# Editing a nanobody against CbiX

The target was the bacterial cobalamin biosynthesis protein CbiX, or possibly one domain of it.

Target sequence: MQAFLLIDHGSRRKEANALLNDVVSQVKARIGEGAIVEPAHMEIAEPTIAQGFARCVEQGASIIVAHPFMLAPGRHVREDLPRLVAEAAESHQGVRFVLAGPLGTHHGVIDAVVERCGSALAAAQD

Starting nanobody: DVQLVESGGGLVQAGGSLRLSCAASGFTFSSYDMYWGRQAPGKGREWVSGIISDDNYTAYASSVKGRFTISRDNAKNTLYLQMNNLKPEDTALYYCAKPLSAFGFDLYWGQGTQVTVSS

Predicted complex (target, then binder):
């Protein structure tokens, strides 16, 4: 049973943290019934990586894909993220994890940029 | 082609030391974070340690912190893992790894070198 743990930086702003919950909901809907998808924040906000990881395990995950929901992880993320996920996994014997790549220049990201700019341009031409 | 060739494994008694090497080629070694991972028999591969290309910041899994030291020599395109105070639970196949991109955590893994720690 696989799970996706979607990880952002975390924010003092509740609206920024709620964005990740919306992403989780939409990913769950796309995968379909029985999907295990959980949010986590590296710092500041709950759920933490440890808490999100544990929630995946509680739902029956034996492999957890940890995805940095970020365009390009900076030095701080590259320093801490692998360690924090590895530490979370240490509490759960028999559960493995894999780190996935960031959003980066994935074609979906580029498509969203083109659409957003196009919509703004169209609105300005009114 | 990217190549990662690990060496320096072997049989060692508990409390002993080993130094692993990873010879890298086919990419600009100094531009990439580098990692060590390991796989014990019947278990999945686990992250052990990493070293960041920007400033040589190092990080370790809690199970090895204080006993293992990751380092790199960019002039020789070589990654190292100094393993001290070895324990039987450190018995595993040890791999070095390179991210597929400079920003990513998707890893290209070497073939591994066996470390066996007897009690």
């Amino acid at each position: 049973m696989q799970a996706f743990l979607l990880i952002d930086h975390g924010s003092r702003r509740k609206e920024a943290n709620a964005l990740l919950n919306d992403v989780v909901s939409q990913v769950k809907a796309r995968i379909g019934e029985g999907a295990i998808v959980e949010p986590a924040h590296m710092e500041i906000a709950e759920p933490t990586i440890a808490q999100g990881f544990a929630r995946c395990v509680e739902q029956g995950a034996s492999i957890i894909v940890a995805h940095p929901f970020m365009l390009a992880p900076g030095r701080h993320v590259r320093e801490d993220l692998p360690r924090l996920v590895a530490e979370a996994a240490e509490s759960h014997q028999g559960v493995r994890f894999v780190l996935a790549g960031p959003l980066g220049t994935h074609h979906g990201v580029i498509d969203a940029v083109v659409e957003r700019c196009g919509s703004a341009l169209a609105a300005a031409q009114d | 082609d990217v190549q990662l060739v690990e060496s320096g494994g072997g049989l060692v008694q508990a409390g002993g030391s080993l130094r692993l090497s990873c010879a890298a080629s086919g990419f600009t070694f100094s531009s990439y974070d580098m990692y060590w991972g390991r796989q014990a028999p019947g278990k999945g591969r686990e992250w052990v340690s990493g070293i960041i290309s920007d400033d040589n910041y190092t990080a370790y899994a809690s199970s090895v912190k204080g006993r293992f030291t990751i380092s790199r020599d960019n002039a020789k395109n070589t990654l190292y893992l100094q393993m001290n105070n070895l324990k039987p639970e450190d018995t595993a196949l040890y791999y070095c790894a390179k991210p597929l991109s400079a920003f990513g955590f998707d890893l290209y893994w070497g073939q591994g070198t066996q470390v066996t720690v007897s009690s």

Everything said here about structures and binding comes from computed predictions, not from measurements.

## CDR contacts from target R78 to G101

The first mutant, D33→E + F105→Y (numbered sequentially along the chain), was disfavored by the calculation. In the starting design, which served as the baseline, D33 of CDR1 made a salt bridge with target R78. F105 of CDR3 lay in a largely hydrophobic patch formed by target P68, P73, V77, R78, L81, P82 and L99. The mutant could not be placed reliably on the target. A tyrosine hydroxyl may be costly to bury there, or the longer acid may fit the arginine less well, but the paired edits left the cause open.

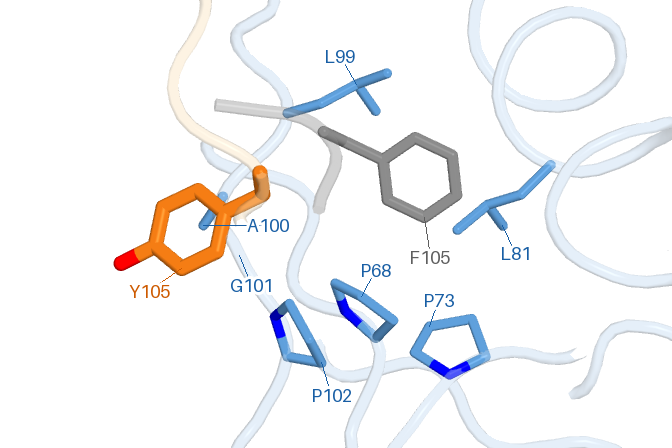
F105→Y laid onto the baseline pose, with the old side chain in gray, the new one in orange and target residues, including P68, P73, L81 and L99, in blue. Throughout, dashed lines are the polar contacts of just the one model drawn; the description keeps to bonds found in a majority of the models.

With N56→E + A59→W + D106→E, computed binding went up, and this mutant became the baseline. In CDR2, A59 had only grazed target E79, whereas the tryptophan lay against the target helix at P82, R83 and A86. In CDR3, position 106 traded a hydrogen bond to the backbone of target G101 for packing against A100 and G101. Binder position 56 had no stable contact before or after.

Nearby, framework W47 shifted from target R83 and A86 to F97 and L99, binder Y57 gained a hydrogen bond to target R83, and binder D55 lost its salt bridge to target R75. A broad indole covering the helix is a plausible source of the gain, though this mutant alone could not show that.

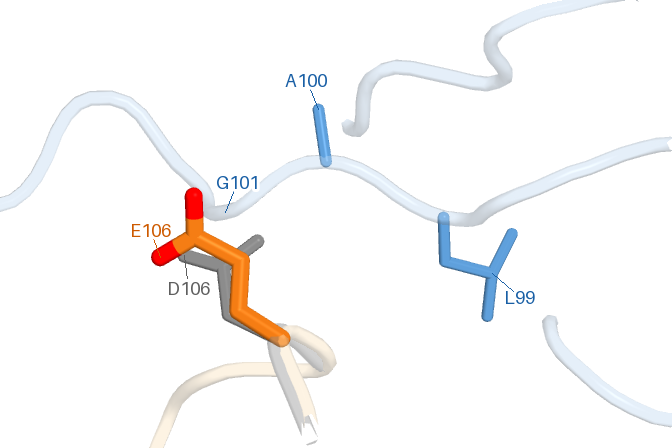
D106→E beside target L99, A100 and G101.

Y35→F + F105→Y + E106→Y was predicted to be very harmful. In the baseline, Y35 of CDR1 rested on target P82, F105 filled its hydrophobic patch, and E106 lay against target A100 and G101. The mutant had no dependable binding mode. It shared F105→Y with the first mutant, which cast suspicion on that hydroxyl without isolating it.

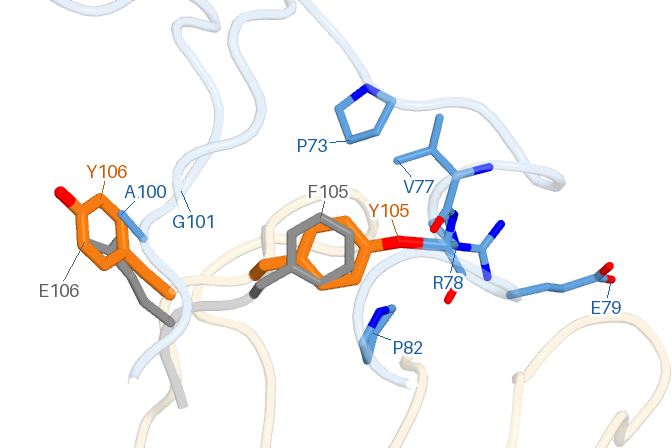
F105→Y + E106→Y with target residues including P73, V77, P82, A100 and G101.

The double reversion W59→A + E106→D sent computed binding sharply down. It removed the indole from target P82, R83 and A86 and shortened the acid beside target A100, and the model no longer settled on a complex. Only N56→E remained of the earlier edits, so that edit evidently could not deliver the gain by itself.

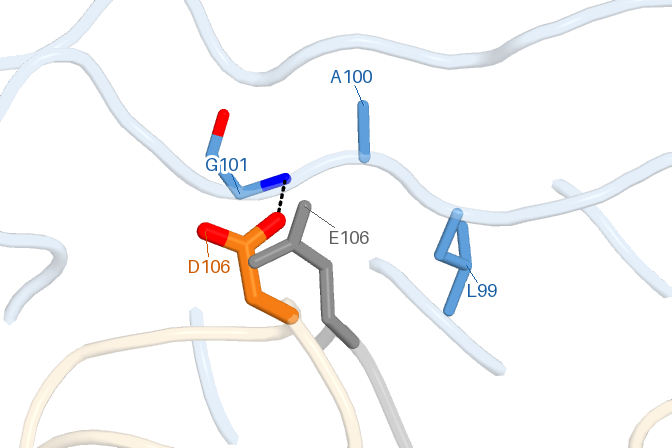
E106→D next to target L99, A100 and G101.

## CDR2 and the charged face of the target helix

Y35→F + I52→W + Y57→M was much less likely to bind, by the model. Binder I52 had fitted against target R78 and E79, while Y57 had leaned on target E79 and hydrogen-bonded to R83. Methionine cannot reproduce that hydroxyl bond, tryptophan needs far more room than isoleucine, and binder position 35 lost a hydroxyl near target P82. With no trustworthy pose, any of these could have contributed.

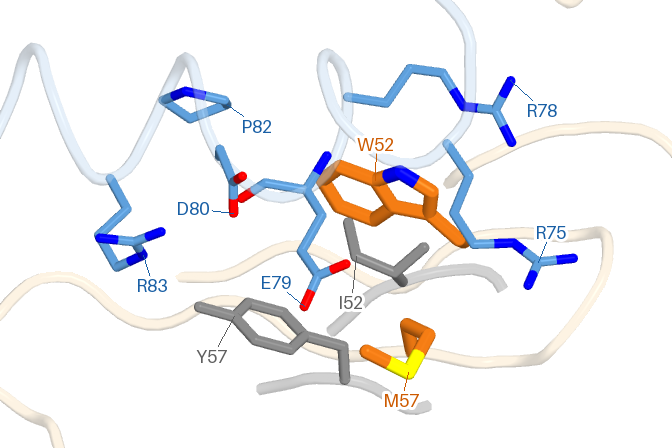
I52→W + Y57→M with target R75, R78, E79, D80, P82 and R83.

The calculation strongly favored D55→G + P99→T, and both edits were carried into the baseline. D55 of CDR2 had sat close to target E79, putting like charges together, and the glycine made no lasting contact. Binder S53 gained a hydrogen bond to target R78 and binder D54 a salt bridge to target R75, although D33 stopped packing against target R78.

Removing the repulsion, perhaps helped by glycine's backbone freedom, may have let CDR2 settle against the arginines. Binder position 99 in CDR3 had no steady contact as either residue, but it could have affected loop shape, so the credit belongs to the pair.

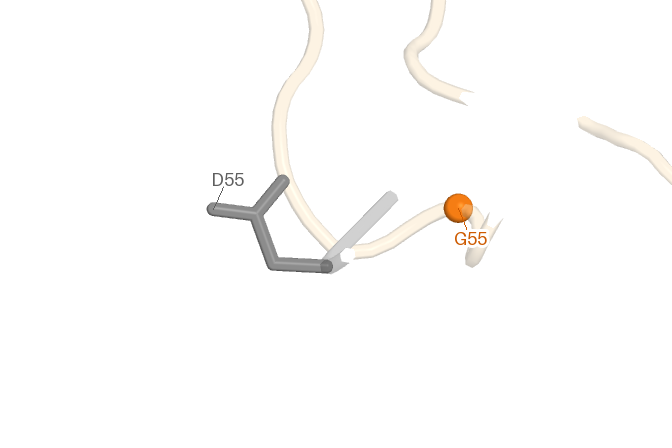
D55→G with the old binder laid onto the new pose and no target residue near enough to be drawn.

Y57→H + W59→A + E106→D was computed to be highly unfavorable. Binder H57 still packed against target E79 and hydrogen-bonded to R75 and E79, in place of the tyrosine's bond to R83. A59 hardly reached target R83, and D106 returned to the backbone of target G101. Binder Y35 also lost target P82, and W47 lost target L99. The new hydrogen bonds apparently did not make up for so much lost packing.

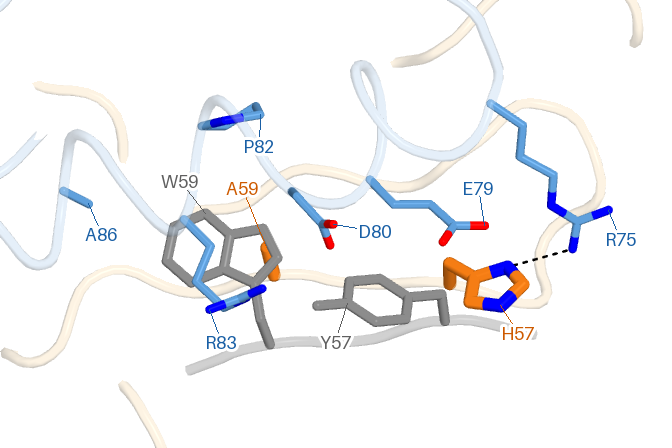
Y57→H + W59→A with target R75, E79, D80, P82, R83 and A86.

## CDR3 and the target loops

F103→G was predicted to be helpful and joined the baseline. This CDR3 phenylalanine had only brushed target P73 and P102, and the glycine only brushed target R78, so the contacts did not explain the gain. Possibly the loop sat more comfortably without a large ring that was contributing little.

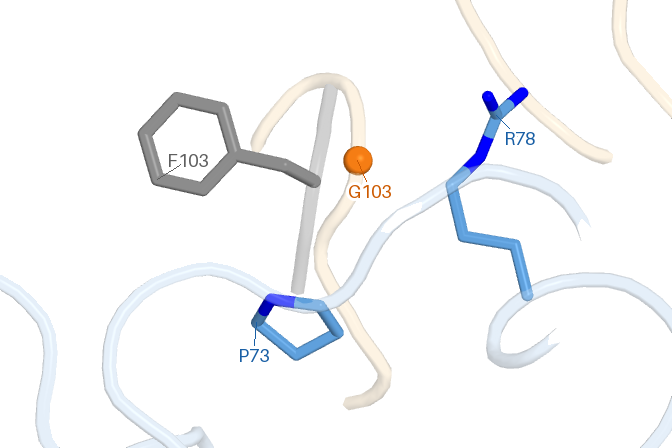
F103→G near target P73 and R78.

On its own, E106→D lowered computed binding. The glutamate had packed against target A100, while the aspartate hydrogen-bonded to the backbone of target G101. Since the charge was unchanged, the extra methylene of glutamate probably gave a better reach or fit along this loop. Gaining a hydrogen bond did not guarantee a better prediction.

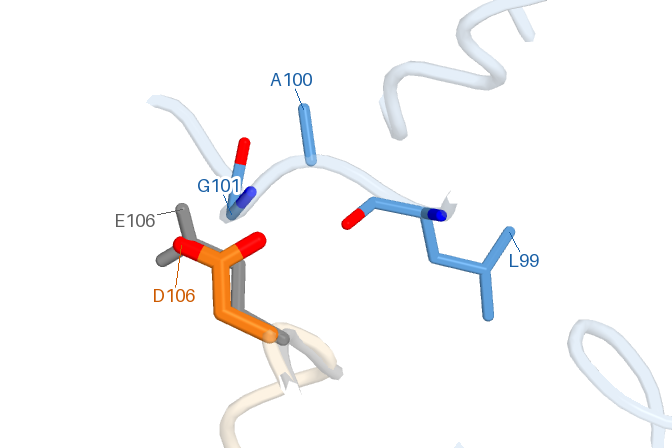
E106→D alongside target L99, A100 and G101.

## Along the helix from target R75 to A86

D54→S was disfavored by the calculation. The binder's aspartate had formed a salt bridge with target R75, and the neutral serine found no stable partner. Binder E56 took over the pairing with that arginine, while I52 lost its packing against target R78. A salt bridge from elsewhere in the loop seemed an incomplete substitute.

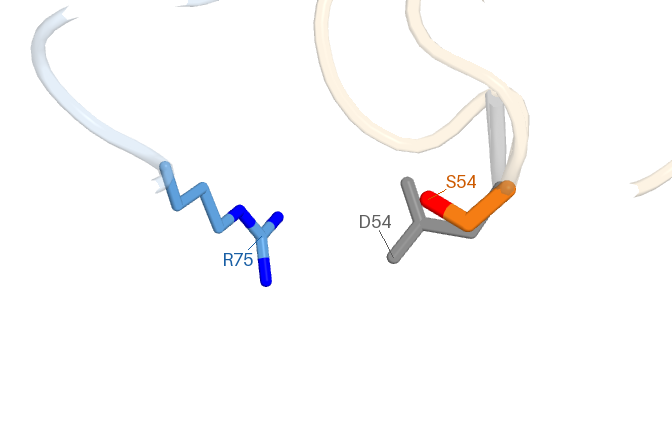
D54→S with target R75.

Computed binding fell steeply with Y57→S + W59→A. Binder S57 still touched target E79 but made no hydrogen bond to R83, and A59 kept target R83 but not P82 or A86. Framework W47 moved toward target R83 and away from F97 and L99, and binder S53 lost its bond to target R78. That shift roughly undid the one seen when W59 arrived, suggesting that these aromatic residues also hold their neighbors in place.

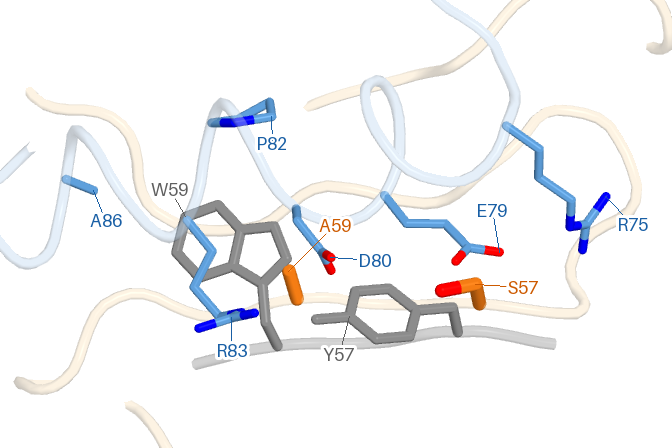
Y57→S + W59→A facing target R75, E79, D80, P82, R83 and A86.

I52→W alone made the nanobody far less likely to bind, by the model. The tryptophan kept the isoleucine's contacts with target R78 and E79 and added R75. However, binder D54 lost its salt bridge to target R75, Y35 lost target P82, and the hydrogen bond from Y57 moved from target R83 to the backbone of E79. The larger ring probably made room for itself at the expense of better interactions around it.

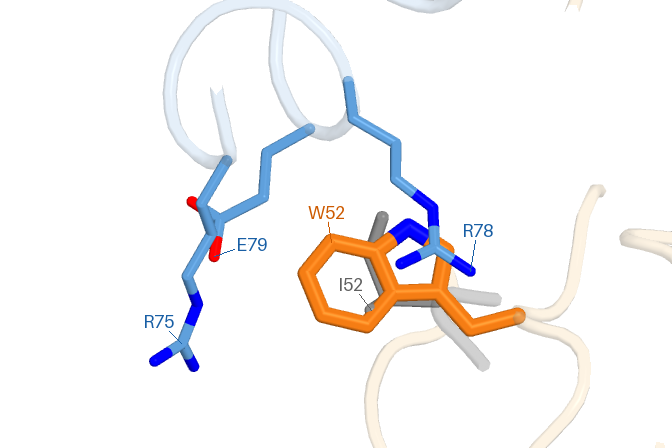
I52→W among target R75, R78 and E79.

W59→L was computed to be very unfavorable. The tryptophan had spanned target P82, R83 and A86, and with leucine the model found no convincing placement. This edit isolated binder position 59 and suggested that hydrophobicity alone is not enough there. A wide, flat ring can cover a proline and the aliphatic stem of an arginine together, which a smaller branched side chain may not manage.

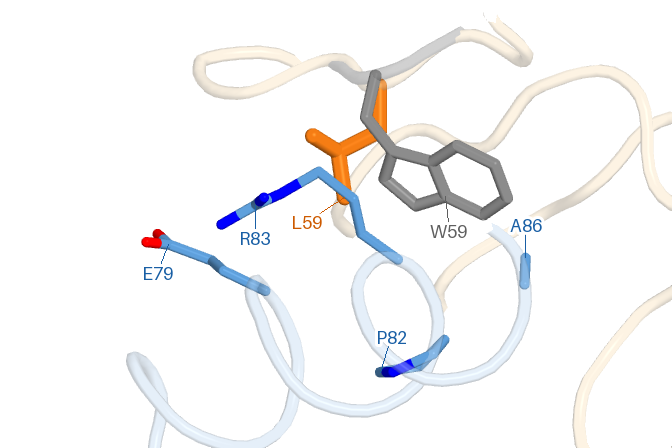
W59→L laid onto the baseline pose, with target E79, P82, R83 and A86.

Applied to the current baseline, W59→A + E106→D was strongly disfavored by the calculation. The edits replaced the side chains that had packed against the target helix and target A100, and no reliable complex emerged. The edits accepted since this pair was first tried did not make up for its loss.

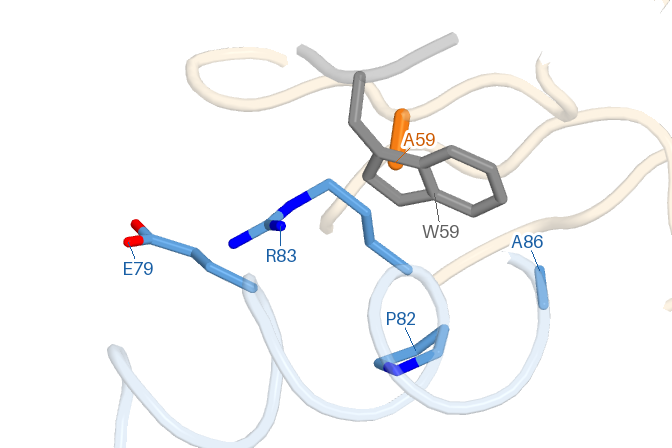
W59→A opposite target E79, P82, R83 and A86.

## Polar partners of the target arginines

D33→Q + E106→D brought a large drop in computed binding. Binder D33 had paired with target R78 and E106 had rested on target A100, while the mutant's placement was too uncertain to read. Glutamine can hydrogen-bond to arginine but lacks the charge for a salt bridge. Because E106→D alone had cost less on the same baseline, losing the acid at position 33 probably added to the damage.

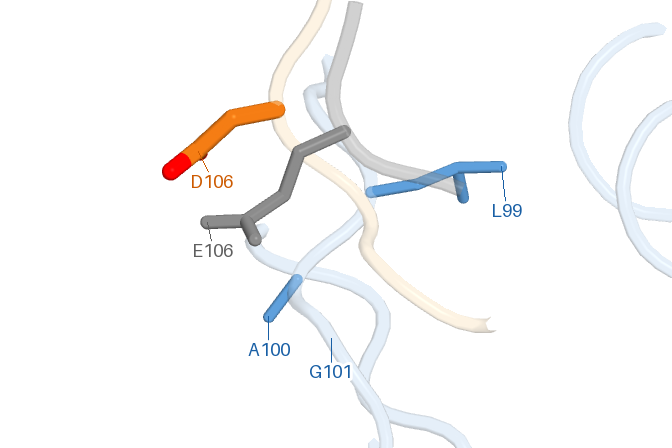
E106→D laid onto the baseline pose, with target L99, A100 and G101.

The model predicted S53→I to be very harmful. The binder's serine had hydrogen-bonded to target R78, which the isoleucine scarcely touched. Neighboring I52 also lost its packing against that arginine, and a new salt bridge from binder E56 to target R75 did not compensate. The site appeared to suit a small polar group better than a branched hydrocarbon.

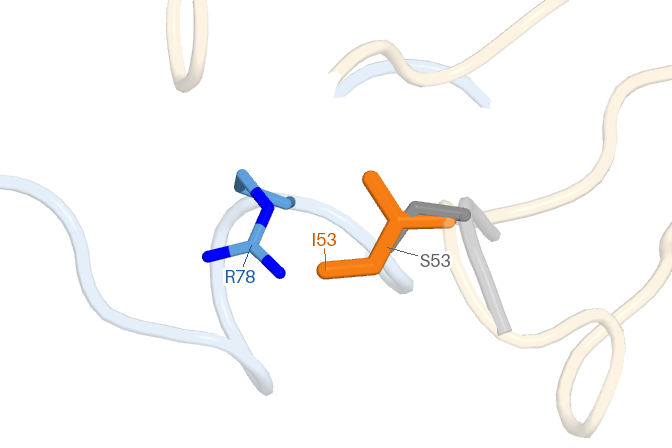
S53→I beside target R78.

D54→Q was heavily disfavored by the calculation. The salt bridge to target R75 disappeared, the glutamine made no persistent contact, and binder S53 lost its hydrogen bond to target R78. Both neutral replacements at position 54 had now fared worse than aspartate, which pointed to the charge. The longer one may also have disturbed the adjacent serine.

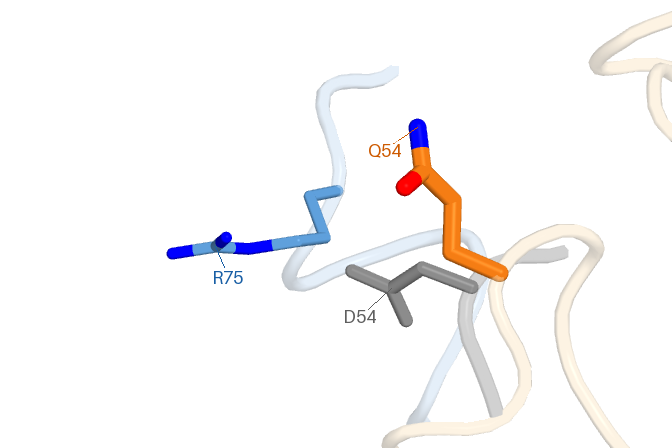
D54→Q beside target R75.

With I52→F + E56→G + Y57→F, computed binding went far down. The edits put a ring where binder I52 had fitted against target R78 and E79, removed an acid that only skimmed target R75, and deleted the Y57 hydroxyl from near its hydrogen-bond partner, target R83. No credible pose was found. Crowding at position 52 would be consistent with I52→W, but the three effects could not be separated.

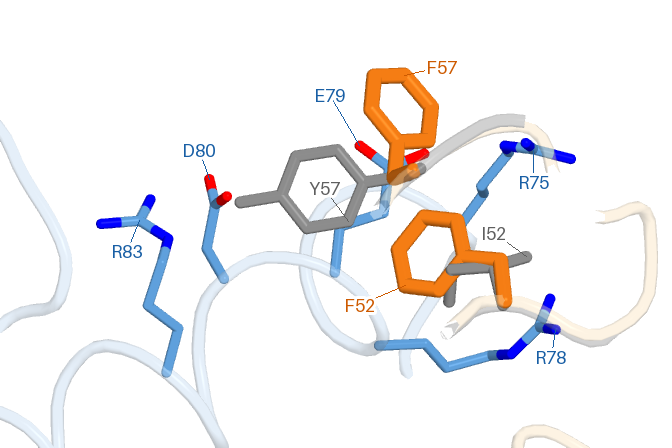
I52→F + Y57→F laid onto the baseline pose, with target R75, R78, E79, D80 and R83.

## The interface as a whole

The best design carried D55→G + N56→E + A59→W + P99→T + F103→G + D106→E. Its computed binding was far above that of the starting nanobody, and its interface was predicted with confidence.

Final nanobody: DVQLVESGGGLVQAGGSLRLSCAASGFTFSSYDMYWGRQAPGKGREWVSGIISDGEYTWYASSVKGRFTISRDNAKNTLYLQMNNLKPEDTALYYCAKTLSAGGFELYWGQGTQVTVSS

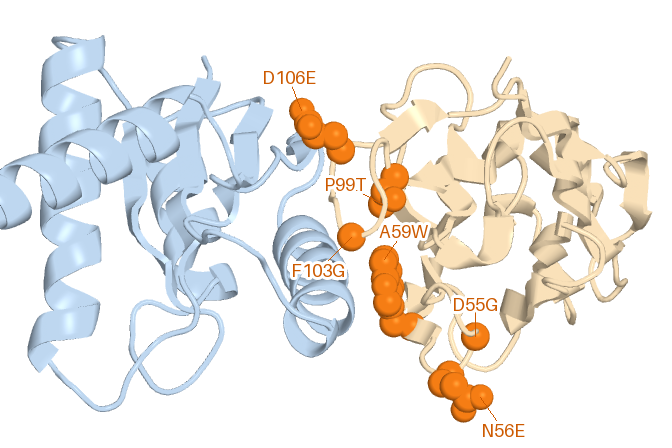
The whole final complex, with the target in pale blue, the binder in pale orange and the side chains that differ from the start as orange spheres.

The predictions favor a binder that covers this target's nonpolar surface with aromatic rings. That means tryptophan at binder position 59 over target P82, R83 and A86, W47 against target P82, F97 and L99, Y35 on target P82, and F105 in the patch around target V77 and L81. Of these, only W59 was tested alone. At the edges, glutamate is preferred to aspartate at binder position 106, and framework S62, which was never edited, hydrogen-bonds to target E90.

On the charged side, the predictions favor well-placed polar partners: acids at binder positions 33 and 54 for target R78 and R75 respectively, serine at 53 for target R78, and tyrosine at 57 for target R83, with a compact isoleucine at 52. They also favor glycine at binder position 103, and glycine at 55 together with threonine at 99. They argue against extra bulk at 52 or 53, neutralizing the paired acids, shrinking W59 and, less certainly, adding a hydroxyl at 105 or leaving an acid next to target E79.